User: What surface does this nanobody cover on its target, the HicA toxin of a gammaproteobacterial toxin-antitoxin system?

Target: MTKIIYTNVITAFKGAGTSMRCQEAKALLRKLDFELKDGRRGGHKVYTHPHIASFTSGSLNCDHGRNPEIKKPYIKKIIKVLEKYENELVKYLEKRNE

Starting nanobody: DVQLVESGGGLVQPGGSLRLSCAASGFTSRILFQGWFRQAPGKEREFIGSIFVSNGQRFYAVSEKGRFTISRDNSKNTLYLQMNSLRPEDTAVYYCAADEADDSYGLLDYWGQGTLVTVSS

A model of the two together, with the target as the first chain:
């Protein structure tokens, strides 16, 4: 089960085109128990994981248009974080389900 | 009240085809993922595949080898599983499951009751 949710989430990010709605990116990260917090600027967001000690934080920016989106450079950064911490995320999620 | 209702199960001969349906109702926020699982007698529940509802992107378990296809009719809030070239080992109860975008951190929080598929000559 836990590998399946990791795979669904990373596949959703990889399947995004040039942008993704910020609300969707937030929902996807929350499925892996990332926490998102507002930064000092209105569109700036910081994501952390309270249970992955080796990961400090990542950032993204939601634009201020009618439908706030994150752009491809931030989507690629999220994908790289998910790939780098795959084993830790899957192991954490298995333990959460116990 | 949130409901997922599977239908379309039944008895089919080896080599045959079936299409399963899963009607979703009562969701107050958007569905993020919807997927199919199955459980054969005495076996653990097995993932078949899922769909990211926002853009229709699909993911399948490798064991399916292309015999099963997932689709969704968004206007009817209904997920489908097309099963071709059925074999006796596909005999199982088939379950639909879903996540909401605004729900808790749970994985596939909602489940249907299941529909029985029996593949036998």
């Amino acid at each position: 089960m836990t590998k399946i949710i990791y795979t669904n989430v990373i596949t959703a990010f990889k399947g995004a085109g040039t942008s993704m709605r910020c609300q969707e990116a937030k929902a996807l990260l929350r499925k892996l128990d990332f926490e998102l917090k507002d930064g000092r600027r209105g569109g700036h967001k910081v994501y952390t994981h309270p249970h992955i000690a080796s990961f400090t934080s990542g950032s993204l920016n939601c634009d201020h248009g009618r439908n706030p989106e994150i752009k491809k450079p931030y989507i690629k950064k999220i994908i790289k974080v998910l790939e780098k911490y795959e084993n830790e995320l899957v192991k954490y999620l298995e333990k959460r389900n116990e | 009240d949130v409901q997922l209702v599977e239908s379309g199960g039944g008895l089919v001969q080896p080599g045959g085809s079936l299409r399963l349906s899963c009607a979703a109702s009562g969701f107050t926020s958007r569905i993020l993922f919807q997927g199919w699982f199955r459980q054969a007698p005495g076996k653990e529940r097995e993932f078949i595949g899922s769909i990211f509802v926002s853009n229709g992107q699909r993911f399948y378990a490798v064991s399916e080898k292309g015999r099963f296809t997932i689709s969704r009719d968004n206007s009817k809030n209904t997920l489908y599983l097309q099963m071709n070239s059925l074999r006796p080992e596909d005999t199982a109860v088939y379950y639909c499951a879903a996540d909401e975008a605004d729900d808790s951190y749970g994985l596939l929080d909602y489940w249907g009751q299941g529909t029985l598929v029996t593949v036998s000559s």

Advisor: It covers a mostly helical face, formed by target residues from Met1 to Ala12 and from Gln23 to Asp33. Hydrophobic side chains such as Ile4, Ile5 and Leu28 lie there among polar ones such as Asn8 and Lys31. All structures and outcomes here are computed, not measured. Numbering runs sequentially along each chain, with no antibody scheme.

User: The first trial combines L32F and F33S. What happens?

Advisor: In the binder's CDR1, Leu32 rests against target Ala27 and Lys31, and Phe33 against Asn8, Val9 and Leu28. Predicted affinity falls sharply, and the variant cannot be placed reliably. Lost aromatic contact or crowding at position 32 could be responsible.

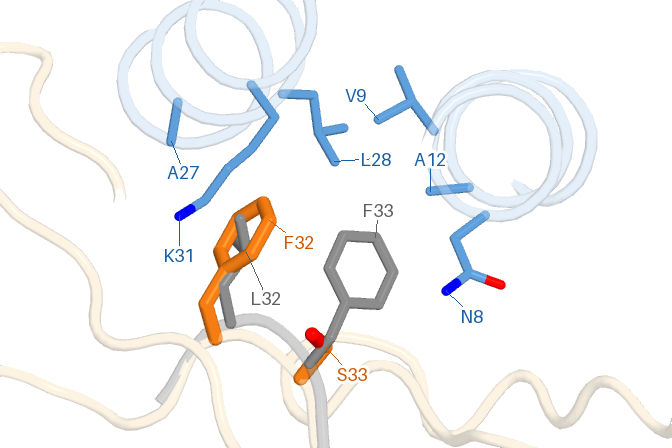
L32F and F33S overlaid on the earlier pose near target Asn8, Ala27, Leu28 and Lys31, with old side chains gray, new ones orange and target residues blue. Each close-up shows one of several predicted models, with close polar atoms joined by dashes; the text goes by what most predictions agree on, which may be fewer bonds.

User: What about L32W alone?

Advisor: This replaces the leucine beside target Ala27 and Lys31, and the result is expected to be a much weaker binder. No dependable arrangement emerges, but tryptophan may be too bulky to lie against that helix.

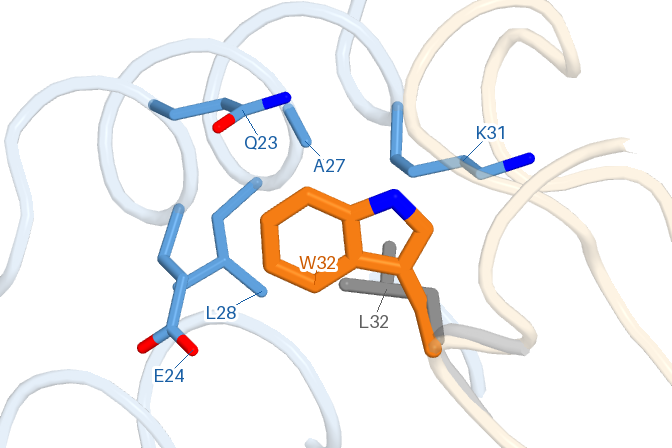
L32W superimposed on the earlier pose, beside target Ala27, Leu28 and Lys31.

User: And L107P?

Advisor: Leu107, in the binder's CDR3, touches target Met1 and Ile5. The mutation is predicted to diminish binding. The complex becomes uncertain; proline plausibly offers less hydrophobic reach and restricts the loop's backbone.

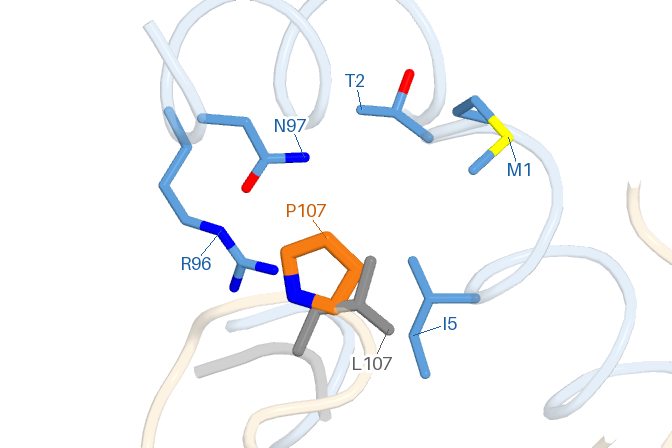
L107P with target Met1, Thr2 and Ile5.

User: How does F33Q fare?

Advisor: It removes the binder's ring from target Asn8, Val9 and Leu28, and the modelled interaction gets far weaker. There is no trustworthy structure to inspect, though a flexible polar amide is probably a poor partner for this largely hydrophobic patch.

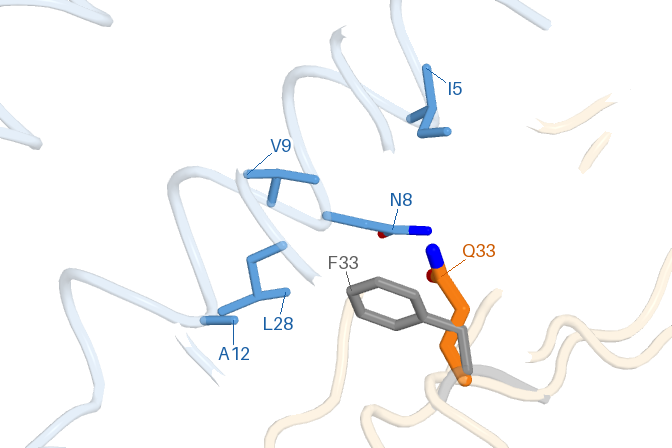
F33Q laid over the earlier pose, with target Asn8, Val9 and Leu28.

User: And F33T?

Advisor: The same phenylalanine, facing target Asn8, Val9 and Leu28, becomes a short branched residue. Predicted affinity falls steeply, leaving the binding geometry unresolved. Threonine, like glutamine, presumably cannot replace a broad nonpolar surface. The starting design remains the current lead.

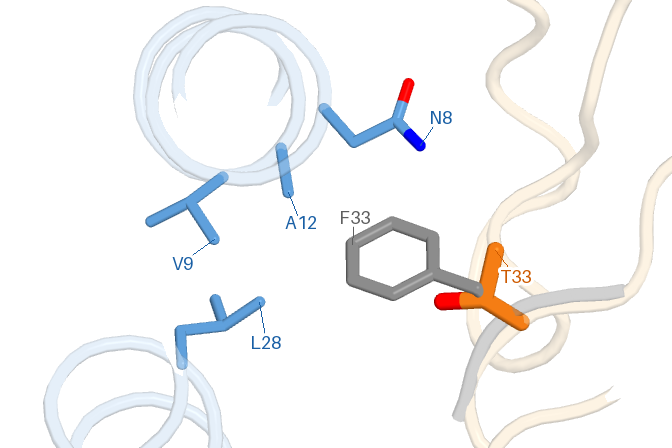
F33T placed on the earlier pose, near target Asn8, Val9, Ala12 and Leu28.

User: What does A101I do?

Advisor: Ala101 in the binder's CDR3 only grazes target Ala27. With isoleucine, the modelled interaction gets stronger, and this becomes the current lead. Ile101 lies against target Gln23 and Glu24, probably covering the carbon portions of these polar side chains, which alanine is too short to reach. Elsewhere, binder Phe33 gains contact with target Lys31 and binder Phe52 with Glu24, while binder Asp99 and Tyr105 lose some packing. The binder's Arg30 also comes near the similarly charged target Arg21.

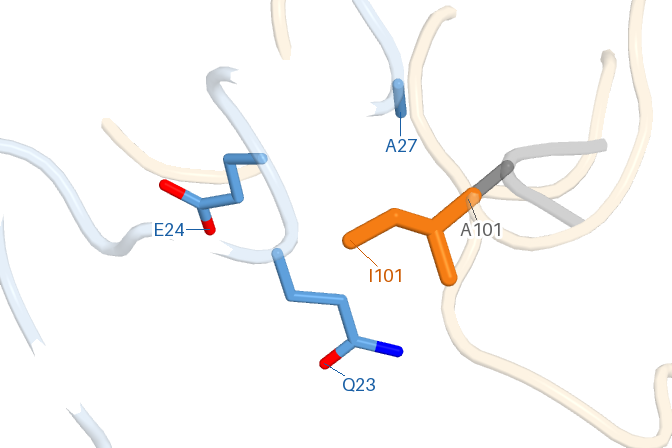
A101I with target Gln23, Glu24 and Ala27.

User: How about Q57A with Y105R?

Advisor: In the current lead, CDR2 Gln57 touches target Thr11 and Gly15, and CDR3 Tyr105 leans on the target's Arg30. The pair is predicted to boost binding, so both mutations are carried forward. Ala57 keeps the Thr11 contact, Arg105 forms a salt bridge with target Asp33, and binder Asn55 now meets target Gly15 and hydrogen-bonds to the Ala12 backbone. Binder Leu32 loses its contact with Ala27. The charge pair may help, as may a closer approach of CDR2, but neither mutation is tested alone.

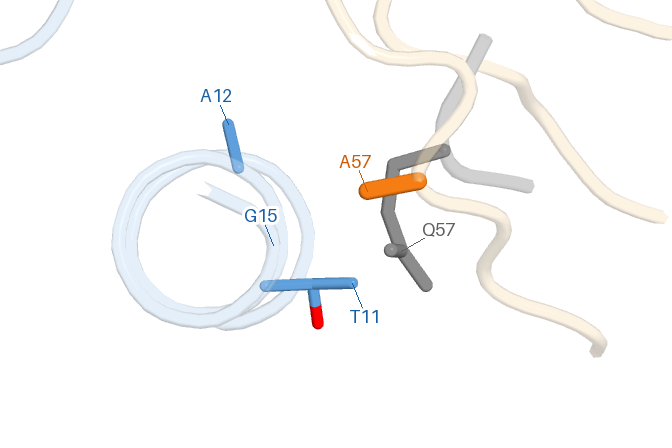
Q57A with target Thr11, Ala12 and Gly15.

User: What comes of F33S, S50E and D102I together?

Advisor: Binder Phe33 now contacts target Asn8, Ala12, Leu28 and Lys31. CDR2 Ser50 hydrogen-bonds to Asn8, and CDR3 Asp102 just brushes target Gln23. This variant is expected to be a far weaker binder and is dropped. Its placement is unreliable. Losing Phe33 could suffice, given the single mutations there, although a long, charged glutamate may also fit badly beside Asn8.

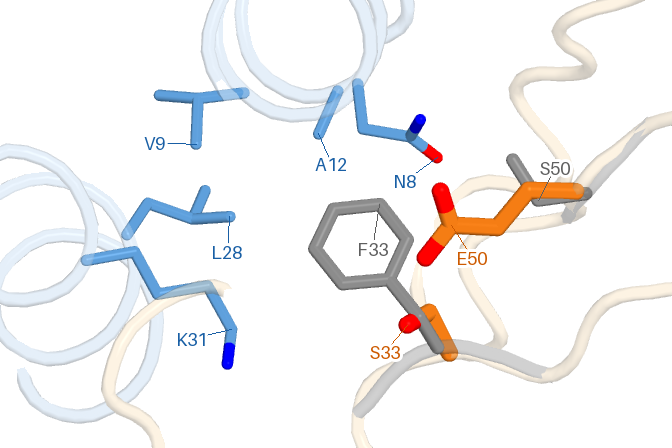
F33S and S50E overlaid on the earlier pose, with target Asn8, Ala12, Leu28 and Lys31.

User: And F33W with L107V?

Advisor: Binder Phe33 sits among target Asn8, Ala12, Leu28 and Lys31, while binder Leu107 meets Ile5 and Asn8. Predicted affinity falls a long way. Trp33 still reaches the patch but trades Ala12 for Val9, and Val107 retains only Ile5. The larger ring may fit less snugly, or valine may be too short; the trial cannot separate these explanations.

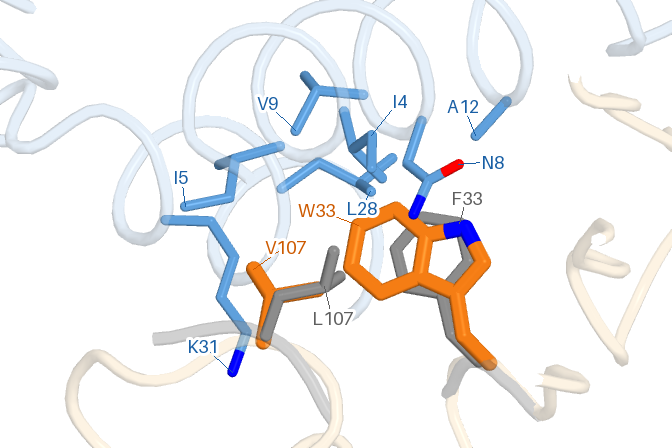
F33W and L107V with target Ile5, Asn8, Val9, Leu28 and Lys31.

User: What about S54G, R58I and S104G?

Advisor: In the binder's CDR2, Ser54 hydrogen-bonds to target Glu24 and Arg58 skims Thr11, while CDR3 Ser104 has only marginal contact with target Lys31. Predicted affinity is about the same, so the current lead stands. The Glu24 bond disappears, and all three new residues stay at the fringe. Binder Leu32 regains target Ala27 as binder Phe33 loses Lys31, so small effects may cancel.

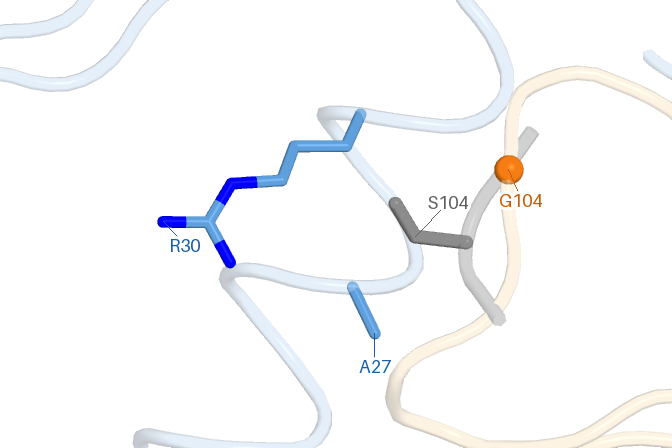
S104G with target Ala27 and Arg30.

User: And S54G by itself?

Advisor: This isolates the binder serine that bonds to target Glu24. The modelled interaction holds roughly steady, and the mutation is not kept. Glycine hardly reaches Glu24, while binder Leu32 again recovers target Ala27. The hydrogen bond may be worth little because water can satisfy the same groups, or the recovered contact may offset it.

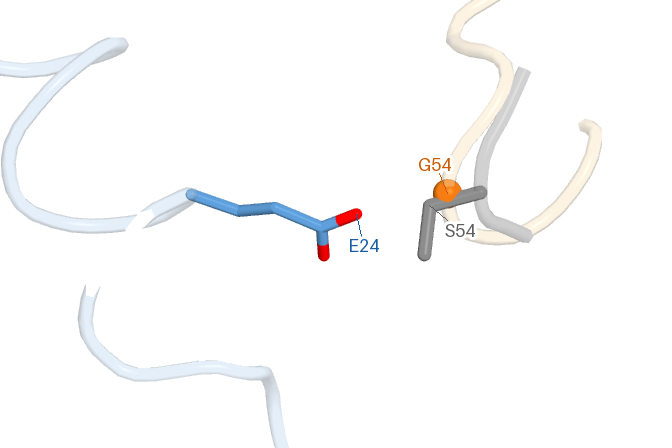
S54G beside target Glu24.

User: What happens with S50E, S54A and F59T?

Advisor: All lie in the binder's CDR2: Ser50 bonds to target Asn8, Ser54 bonds to Glu24, and Phe59 covers Thr7. The combination is predicted to diminish binding greatly, and it yields no clear bound structure. Since position 54 tolerates glycine, suspicion falls on glutamate at 50 or the missing ring at 59.

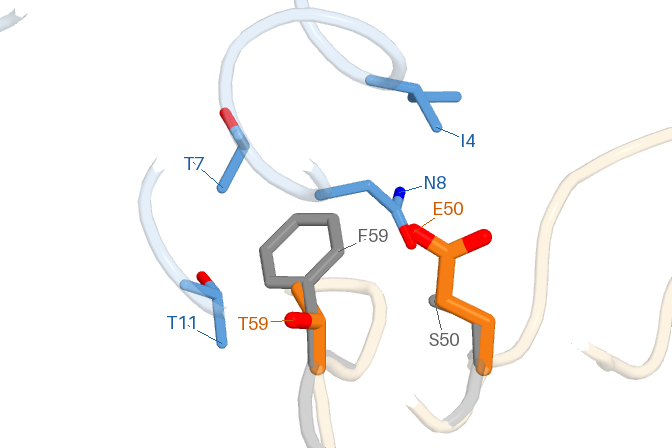
F59T and S50E superimposed on the earlier pose, near target Ile4, Thr7, Asn8 and Thr11.

User: How do R30S, S54G and L107F fare?

Advisor: The binder's CDR1 Arg30 lies near target Arg21, its Ser54 bonds to Glu24, and its Leu107 touches Ile5 and Asn8. Predicted affinity rises, making this the current lead. Phe107 keeps leucine's partners and adds target Ile4, Ser30 has no persistent contact, and Gly54 only grazes Glu24. Binder Leu32 regains target Ala27, and binder Phe33 loses Lys31. Because S54G alone is neutral, wider hydrophobic coverage and relief of charge repulsion are the likelier causes, in unknown proportions.

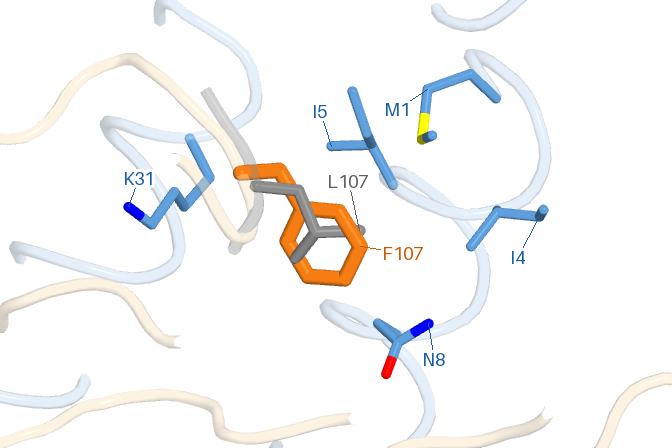
L107F with target Ile4, Ile5 and Asn8.

User: What does G106S do?

Advisor: Gly106 in the binder's CDR3 makes a backbone hydrogen bond to target Lys31. Expected binding is essentially unchanged, and the current lead keeps glycine. Serine makes only glancing contact with Lys31, and the contacts do not explain why losing the bond costs so little.

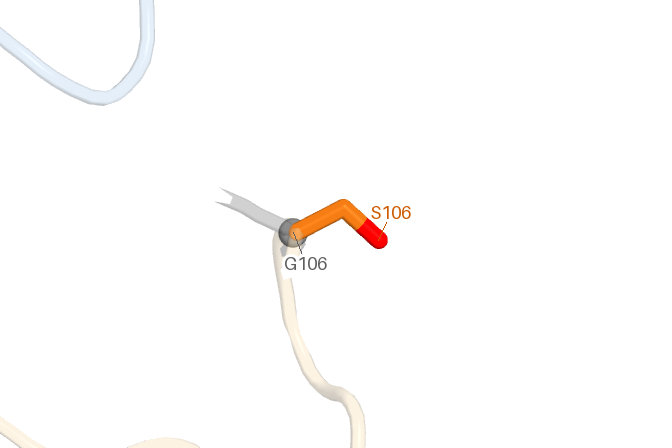
G106S, with no target residue near enough to be drawn.

User: And F52L with R105K?

Advisor: CDR2 Phe52 nestles against target Ala12, Glu24 and Leu28, and binder Arg105 pairs with Asp33. Although both mutations are conservative, the modelled interaction gets much weaker. Leu52 loses Glu24, and Lys105 gives up the salt bridge, merely brushing target Lys31. Binder Asn55 and Ala57 lose packing against target Gly15 and Thr11, though binder Asp102 gains a hydrogen bond to Gln23. The ring's breadth, arginine's reach, or both seem to matter.

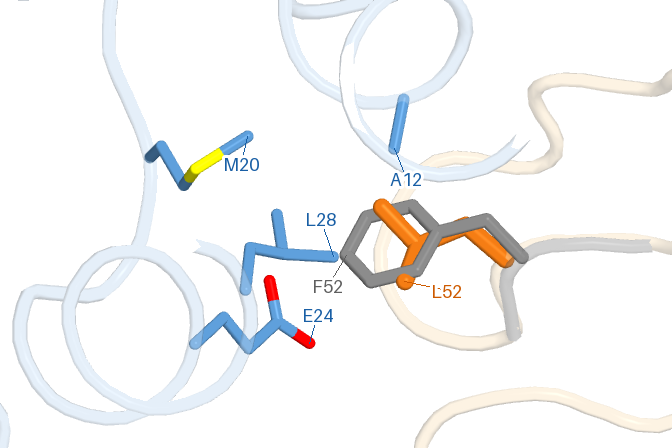
F52L with target Ala12, Met20, Glu24 and Leu28.

User: What about F33A, A57G and E100D?

Advisor: Binder Phe33 contacts target Asn8, Ala12 and Leu28, Ala57 touches target Thr11, and CDR3 Glu100 scarcely reaches target Lys31. There is a large fall in predicted affinity. Neither Ala33 nor Gly57 holds a stable contact, and Asp100 stays peripheral. Binder Leu32 also loses target Lys31, and binder Phe107 loses Ile4. Removing Phe33 is the likeliest cause, though the other mutations may contribute.

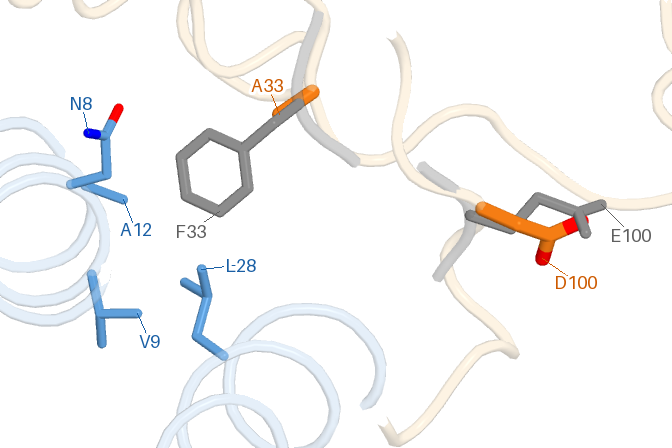
F33A and E100D with target Asn8, Val9, Ala12 and Leu28.

User: Which design is best overall?

Advisor: It is the current lead, carrying R30S, S54G, Q57A, A101I, Y105R and L107F. It is expected to be a much stronger binder than the start, and its interface is modelled with confidence.

Final nanobody: DVQLVESGGGLVQPGGSLRLSCAASGFTSSILFQGWFRQAPGKEREFIGSIFVGNGARFYAVSEKGRFTISRDNSKNTLYLQMNSLRPEDTAVYYCAADEIDDSRGFLDYWGQGTLVTVSS

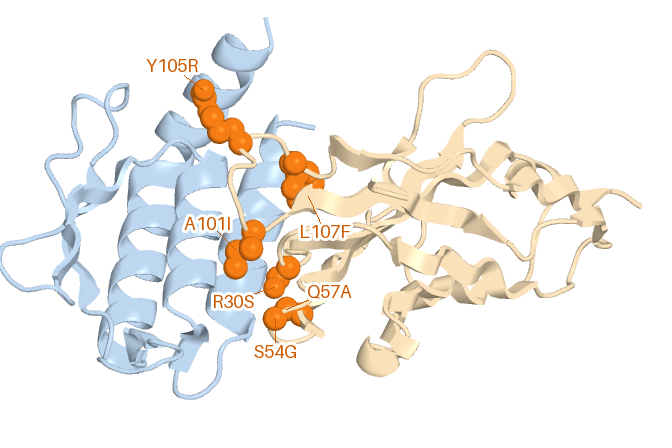
The whole final complex, with the target pale blue, the binder pale orange and side chains that differ from the start as orange spheres.

User: What does this target want from a binder?

Advisor: The predictions favor a hydrophobic center, with binder Phe33 and Phe52 over target Ala12 and Leu28, flanked by a moderately sized Leu32. The evidence is firmest for phenylalanine at 33. In CDR3, they favor isoleucine at 101 against target Gln23 and Glu24, and a large hydrophobic residue at 107 against Ile4 and Ile5. Framework Phe37 and Phe47 cover target Met1 and Ile4 but are untested.

Around that center, the favored design pairs binder Ser50 with target Asn8, Phe59 with Thr7, Asp99 with Lys31, and Arg105 with Asp33. It also has a small residue at 57 and no positive charge at 30. These preferences are less certain, since Asp99 is never varied and the rest change only in combinations. Binder positions 54 and 106 tolerate exchanges between glycine and serine.

The predictions argue against small or polar residues at binder position 33, tryptophan at 32 and proline at 107. Combined mutations also suggest caution with tryptophan at 33, glutamate at 50, lysine at 105, valine at 107, and removal of the rings at 52 or 59.